Engineer: The target is a nucleoid-associated protein from Bacteroidota, possibly just one domain of it.

Target sequence: MFDLGKAMEMKKQMEAISKRLDTITVEGLAGSGERQVSATFTANRAIRNIRISPALLQPESKEELEDLLVLACEKAIQQAQQVAETEARNLALGGGFPGI

Starting minibinder: GKKKKKKKKKKKKKKLKKLKETTADDVLEFIKAQRRASKEALEQAKELRKSGSGDPETIVREVKYFFKNLNKKLRKLFKKILKKAEKKAKKKQ

Predicted complex (target, then binder):
Amino acid sequence: MFDLGKAMEMKKQMEAISKRLDTITVEGLAGSGERQVSATFTANRAIRNIRISPALLQPESKEELEDLLVLACEKAIQQAQQVAETEARNLALGGGFPGI
Amino acid sequence: GKKKKKKKKKKKKKKLKKLKETTADDVLEFIKAQRRASKEALEQAKELRKSGSGDPETIVREVKYFFKNLNKKLRKLFKKILKKAEKKAKKKQ
Repeated sequence: MFDLGKAMEMKKQMEAISKRLDTITVEGLAGSGERQVSATFTANRAIRNIRISPALLQPESKEELEDLLVLACEKAIQQAQQVAETEARNLALGGGFPGI
Repeated sequence: GKKKKKKKKKKKKKKLKKLKETTADDVLEFIKAQRRASKEALEQAKELRKSGSGDPETIVREVKYFFKNLNKKLRKLFKKILKKAEKKAKKKQ
């Protein structure tokens, strides 16, 4: 039998996971040394920052910048996915009752 | 003291078990939604690879706005899923 109080508790737990993911940042790095791009997202896939090595800001580096930017974002999004799955699995396995 | 703590612990354990069962289904749906969001975000990022945009600062700004808008859409979808689940639950009453 479904209970409205239980449904609200479930919704509250799912919202708590989403809020916790908002507080966790992940970073995707692409390139190396003086030619790097860093993309910072939350684990809930909100973009927070992009950092570009100055050497990549020159016109002749445009294609490299674009490639590294895509790679950095891809890596950050993949990390966000892993974090989200870990948080959700922890809730399912016993960490998600009120007060967590 | 001790009797009250034991009863409270038993009640918390029962709530946790039931929440785990419901949460397992919701976790599966959450993981599926997150995988779809990740796939969509990756596809959008790949589209930026050949954009031909102007200077680097413009490219960065467009990427930031792109992902900000995508995140807004994903949050709306998540809330829609939660509302649909809540409506289905009320209908069974």

Analyst: All the structures and binding outcomes here come from computation, and none has been measured.

Engineer: What do K20R, I31V and R35K in the binder's first helix do, together with N71E in its second?

Analyst: The set is computed to be favorable, and this design becomes the template. V31 extends beyond target E85 to A84 and A88, with a backbone hydrogen bond to Q81. K35 keeps target Q81 but loses the E85 salt bridge. R20 moves from target L93 toward E9 and Q13, while E71 stays against A46 without the old hydrogen bond to N44. The gain can't be assigned to one substitution.

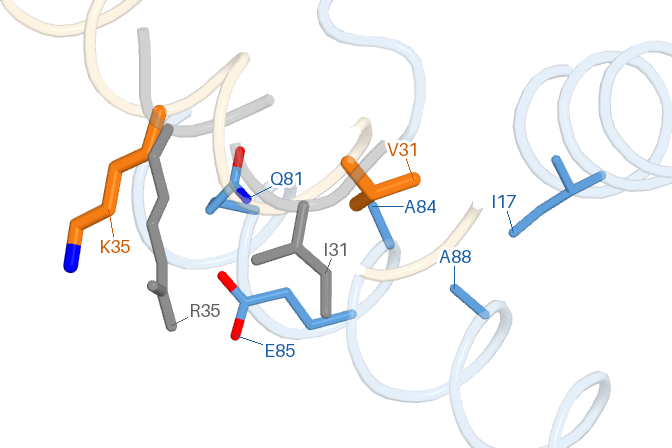
I31V and R35K near target Q81, A84, E85 and A88, with old side chains gray, new ones orange and target residues blue. Throughout, dashed lines are the polar contacts of just the one model drawn; the text follows the consensus of the predictions, so the two can differ.

Engineer: How about T23L in the first helix and R75P in the second?

Analyst: That design is expected to be a much weaker binder, with no reliable placement on the target. In the template, T23 touches target K6, E9, M10 and Q13, and R75 forms a salt bridge with D22. Proline removes that charge and tends to break helices, a plausible cause.

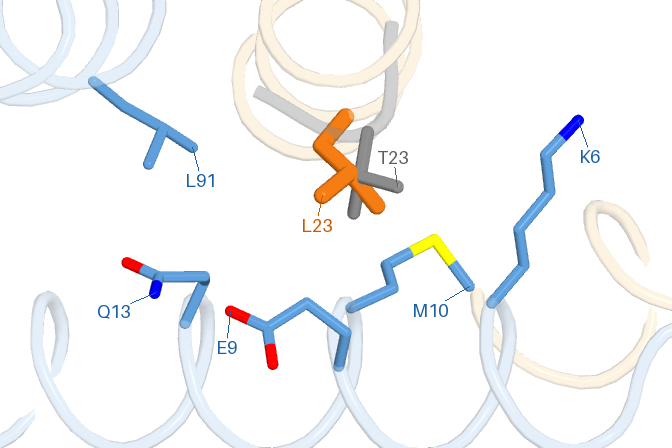
T23L beside target K6, E9, M10, Q13 and L91.

Engineer: And R20H with L42F, both in the first helix?

Analyst: The pair is computed to be strongly unfavorable, leaving the binding geometry uncertain. R20 lies by target E9 and Q13, and L42 against E74 and I77. Histidine shortens the reach of one, and a rigid ring may crowd the other.

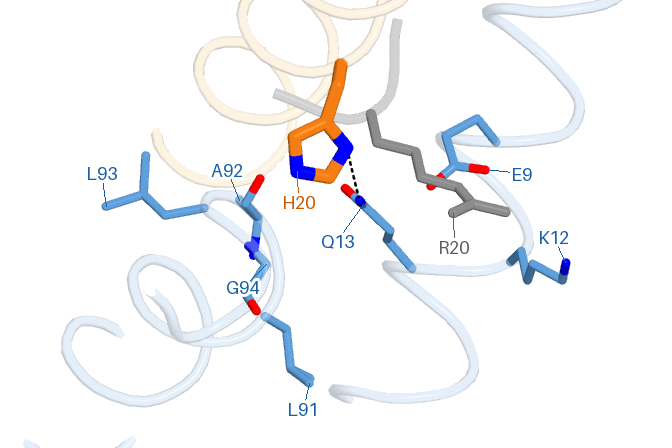
R20H with target E9, K12, Q13 and L91 through G94.

Engineer: What if each helix gets a phenylalanine, through L28F and K64F?

Analyst: This is expected to be a much stronger binder, and it becomes the template. Position 28 shifts from target E85 and A88 to A88 and R89. F64 keeps the lysine's contact with target I50 and adds I47; an aromatic ring plausibly suits these nonpolar strand and loop residues better than a charge. Binder R20 also leaves target K12, a like charge, for L91 and G94. Neither phenylalanine is tested alone.

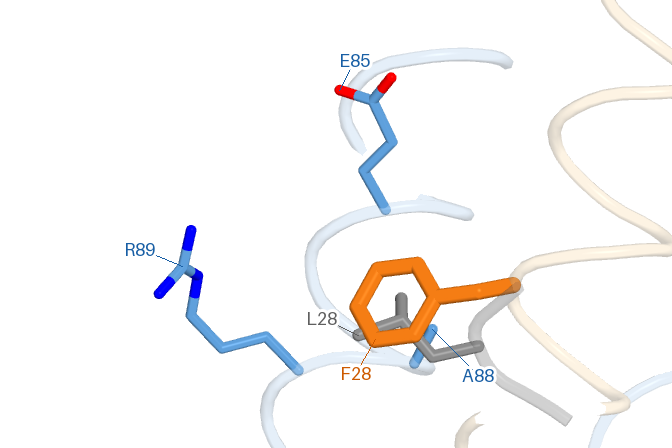
L28F next to target E85, A88 and R89.

Engineer: What comes of G54L in the connecting loop, plus F64I?

Analyst: Together they are computed to be very unfavorable. Position 54 only grazes target K62 either way, and I64 still meets I47 and I50. Farther off, binder A24, V27 and F28 lose target L91, I17 and A88, respectively. Losing the flexible glycine or the ring may change how the helices sit.

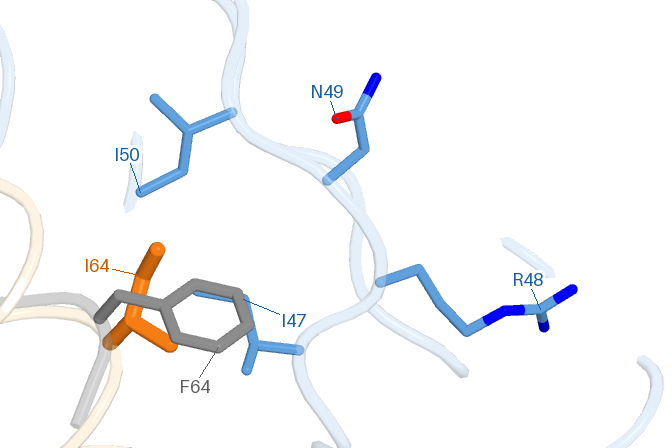
F64I beside target I47, R48, N49 and I50.

Engineer: Suppose the second helix takes P56A and R75Q.

Analyst: A far weaker binder is expected. A56 touches target L57 as proline does, but neutral Q75 loses the D22 salt bridge and finds no lasting partner. That may matter, though proline could also help start the helix.

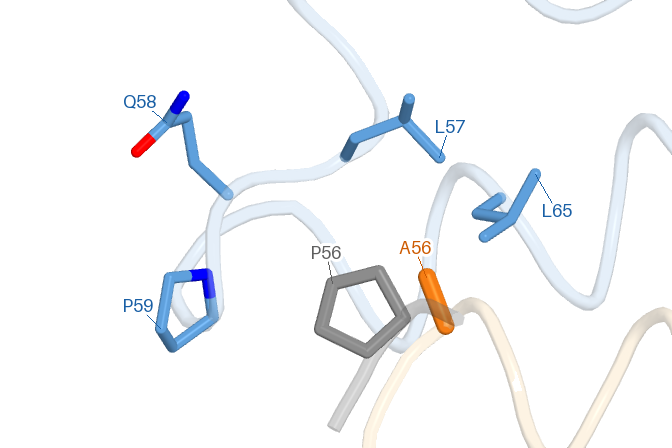
P56A near target L57, Q58, P59 and L65.

Engineer: What about R20Y and F78W, one on each helix?

Analyst: These are computed to be highly unfavorable, and no dependable complex emerges. The template's R20 rests on target L91 and G94, and F78 on M14, E15 and S18. Either replacement ring might fit poorly.

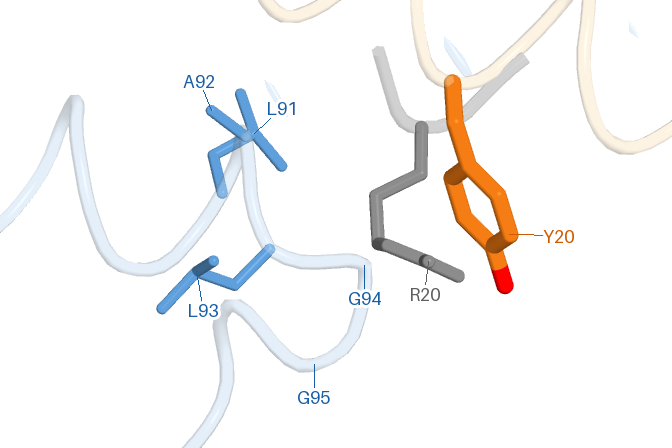
R20Y alongside target L91 through G95.

Engineer: And a smaller residue there, F78V, paired with K15E?

Analyst: This design is expected to be a much weaker binder, with its position unresolved. Binder K15 has no steady target partner to lose. That points tentatively to valine, which would cover less of the target helix around M14.

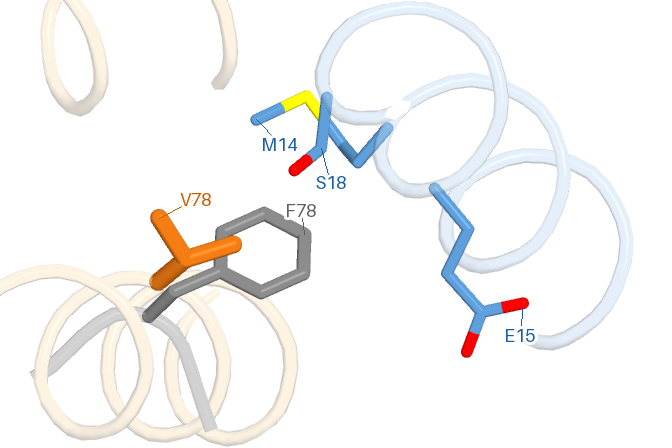
F78V facing target M14, E15 and S18.

Engineer: How do L19V and K90R, toward opposite ends of the binder, fare?

Analyst: They are computed to be roughly neutral, so the template stays. V19 preserves leucine's contacts with target E9 and M10. R90 meets target F2, where lysine only brushes L4 and A7. Both substitutions retain the original chemical character, which may explain the tolerance.

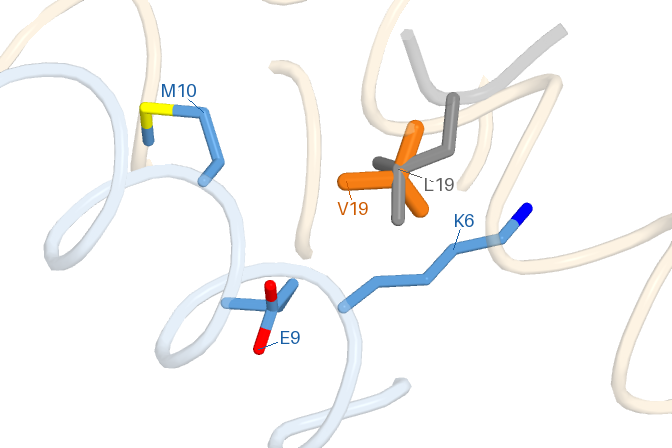
L19V near target K6, E9 and M10.

Engineer: What happens with L42Y in the first helix and I81W in the second?

Analyst: The combination is computed to be strongly unfavorable, without a credible bound arrangement. L42 sits against target E74 and I77, whereas I81 hardly reaches M14. Both rings at position 42 accompany large losses, suggesting limited room, though neither comes alone.

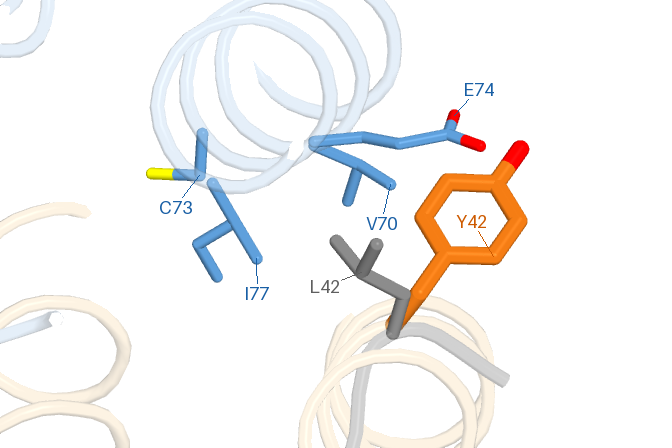
L42Y among target V70, C73, E74 and I77.

Engineer: And F28A together with E71Y?

Analyst: Expect a far weaker binder, one the prediction can't place reliably. Alanine removes the ring lying on target A88 and R89, while tyrosine replaces an acid with a bulky ring beside the target's A46 loop. Either could be responsible.

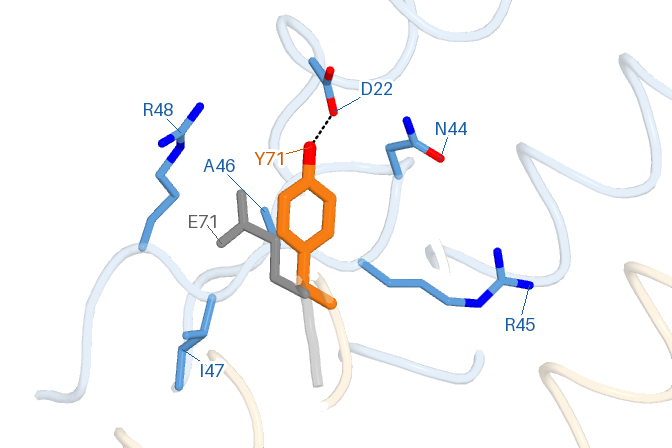
E71Y with target D22 and N44 through R48.

Engineer: What about combining T23L, R49K, I59V and F64I?

Analyst: That set is computed to be very unfavorable. L23 retains target M10 and L91, and I64 retains I47 and I50. K49 keeps the salt bridge to target D67 but loses E66, and V59 loses K62. Binder R20 and A24 also come away from target L91. Both F64I designs lose that A24 contact, hinting that the ring helps position the whole binder.

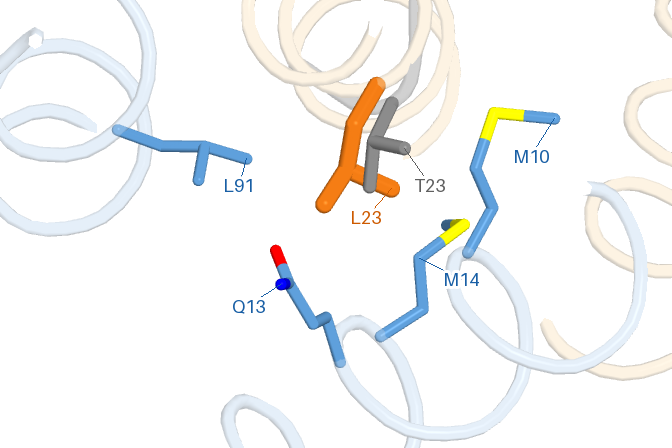
T23L near target M10, Q13, M14 and L91.

Engineer: What if two rings in the second helix change, with F67H and F78M?

Analyst: The design is expected to be a much weaker binder, with no trustworthy pose. F67 nestles among target F41, I47, C73 and I77, a nonpolar patch that probably suits polar histidine poorly. Methionine also removes the flat ring over target M14.

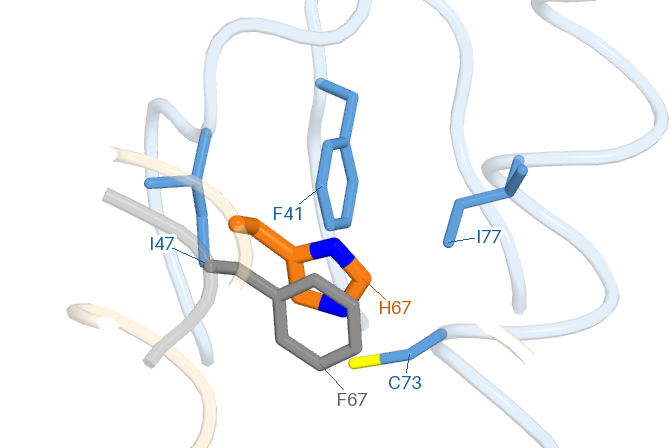
F67H amid target F41, I47, C73 and I77.

Engineer: How about F78Y, L82E, K90A and Q93P, toward the binder's C terminus?

Analyst: They are computed to be strongly unfavorable, and the binder shifts. Y78 keeps target M14 and gains a hydrogen bond to N44, but leaves E15 and S18. E82 retains target K11 while losing M14 and E15. A90 and P93 lose their touch on the target's N-terminal region. The new hydrogen bond apparently doesn't compensate.

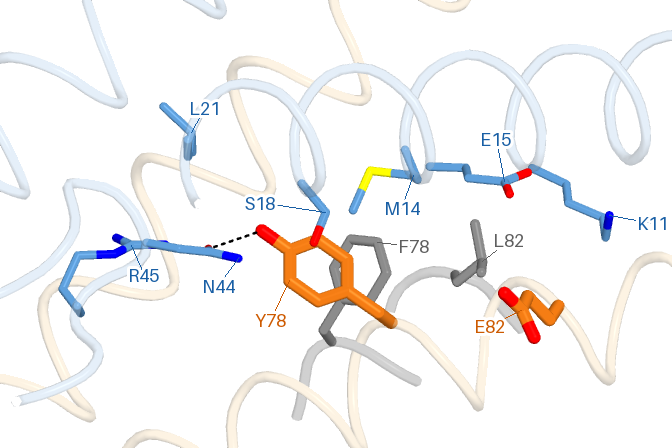
F78Y and L82E near target K11, M14, E15, S18 and N44.

Engineer: And L82E with A89I, farther along the same helix?

Analyst: This is expected to be a stronger binder, and it becomes the template. I89 extends alanine's contact with target A7 to K6 and M10, plausibly adding nonpolar packing. E82 keeps target K11, M14 and E15, despite sharing E15's charge, and binder K79 gains a salt bridge to E15. L82E thus appears in both a gain and a loss, so its own effect is unclear.

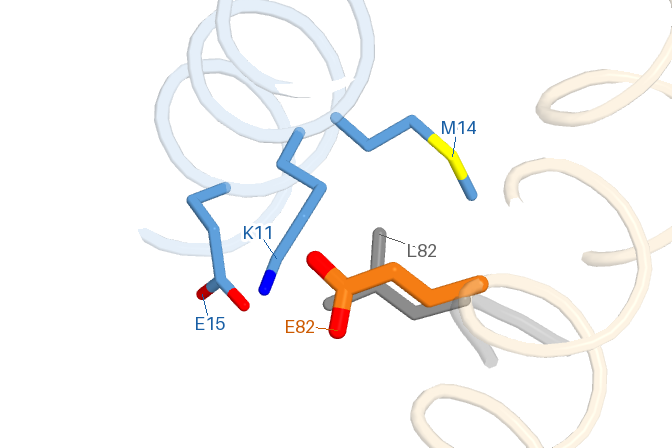
L82E beside target K11, M14 and E15.

Engineer: What follows from F28A, K35L, E71D and E82A across both helices?

Analyst: The set is computed to be highly unfavorable, and its docking is uncertain. The alanines remove side chains lying on target A88 and R89 and around M14, while leucine replaces the lysine by Q81. In this template E71 forms a salt bridge with target R48, which shorter aspartate may struggle to reach.

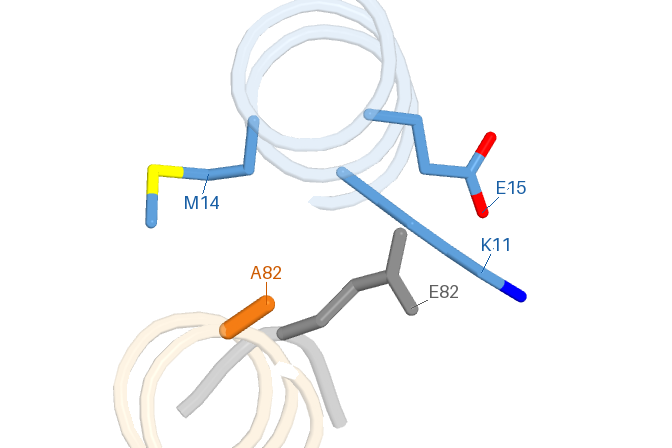
E82A facing target K11, M14 and E15.

Engineer: What about V31M in the first helix and V60A in the second?

Analyst: A much weaker binder is expected, with no well-defined complex. V31 lies against target A84, where methionine may be too long. V60 covers target I50 and I52, where alanine could leave a gap.

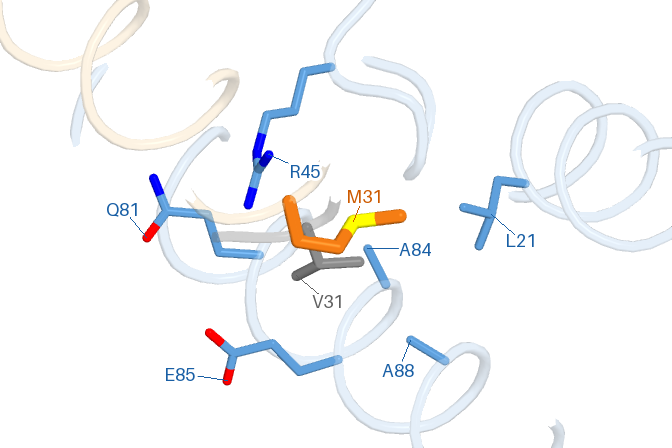
V31M near target Q81, A84, E85 and A88.

Engineer: And L19Q paired with E71A?

Analyst: That pair is computed to be very unfavorable. Q19 loses leucine's contacts with target K6 and E9. A71 still touches target A46 but cannot form the R48 salt bridge, and binder K68 loses target I47. Lost packing and lost charge pairing may both contribute.

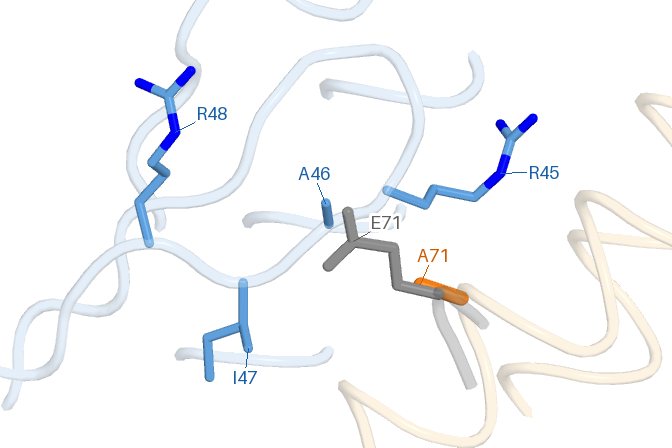
E71A beside target R45, A46, I47 and R48.

Engineer: How do F67M and R75K in the second helix fare?

Analyst: The design is expected to be a far weaker binder, lacking a convincing placement. Methionine stays nonpolar but gives up the ring against target F41. Lysine stays positive but may pair with target D22 less well than arginine. Chemical similarity doesn't seem sufficient in at least one of these places.

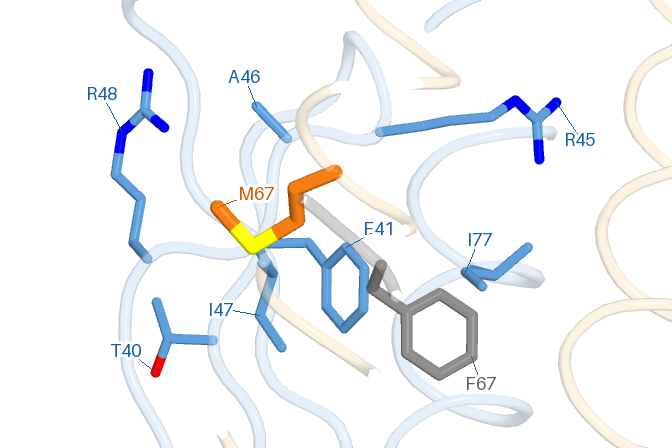
F67M, laid onto the template's pose, near target F41, I47 and I77.

Engineer: Which design is best overall?

Analyst: The template carrying K20R, L28F, I31V, R35K, K64F, N71E, L82E and A89I. It is expected to be a much stronger binder than the start, and its interface is predicted with confidence.

Final sequence: GKKKKKKKKKKKKKKLKKLRETTADDVFEFVKAQKRASKEALEQAKELRKSGSGDPETIVREVFYFFKNLEKKLRKLFKKIEKKAEKKIKKKQ

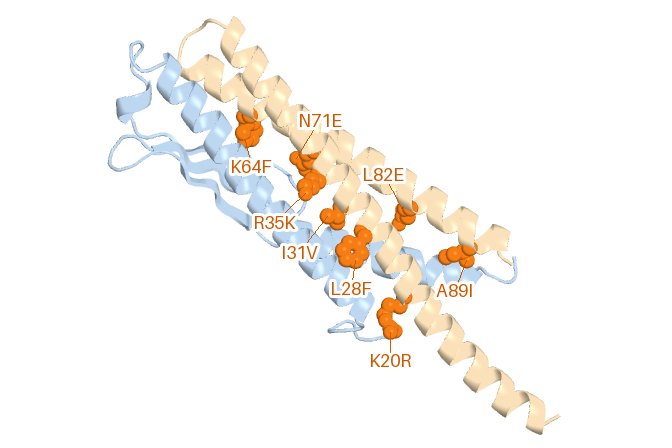
The final complex, with the target pale blue, the binder pale orange and side chains that differ from the start as orange spheres.

Engineer: What does this target want from a binder?

Analyst: The predictions favor two helices presenting nonpolar side chains of well-matched size, though substitutions come in groups, so each positional preference is an inference. Phenylalanine is favored at binder 28 against target A88 and R89, at 64 against I47 and I50, at 67 beside F41, and at 78 over M14. Aliphatic residues suit the spaces between: binder V31 by target A84, L42 by I77, V60 by I50 and I52, and I89 by A7 and M10. Binder position 19 appears to accept leucine or valine.

Charge pairs complete the modelled interface, joining binder R49, E71, R75 and K79 to target D67, R48, D22 and E15, respectively. The predictions argue against replacing those phenylalanines, putting rings at binder 20 or 42, shortening or neutralizing E71, or exchanging R75, especially for a helix-breaking proline.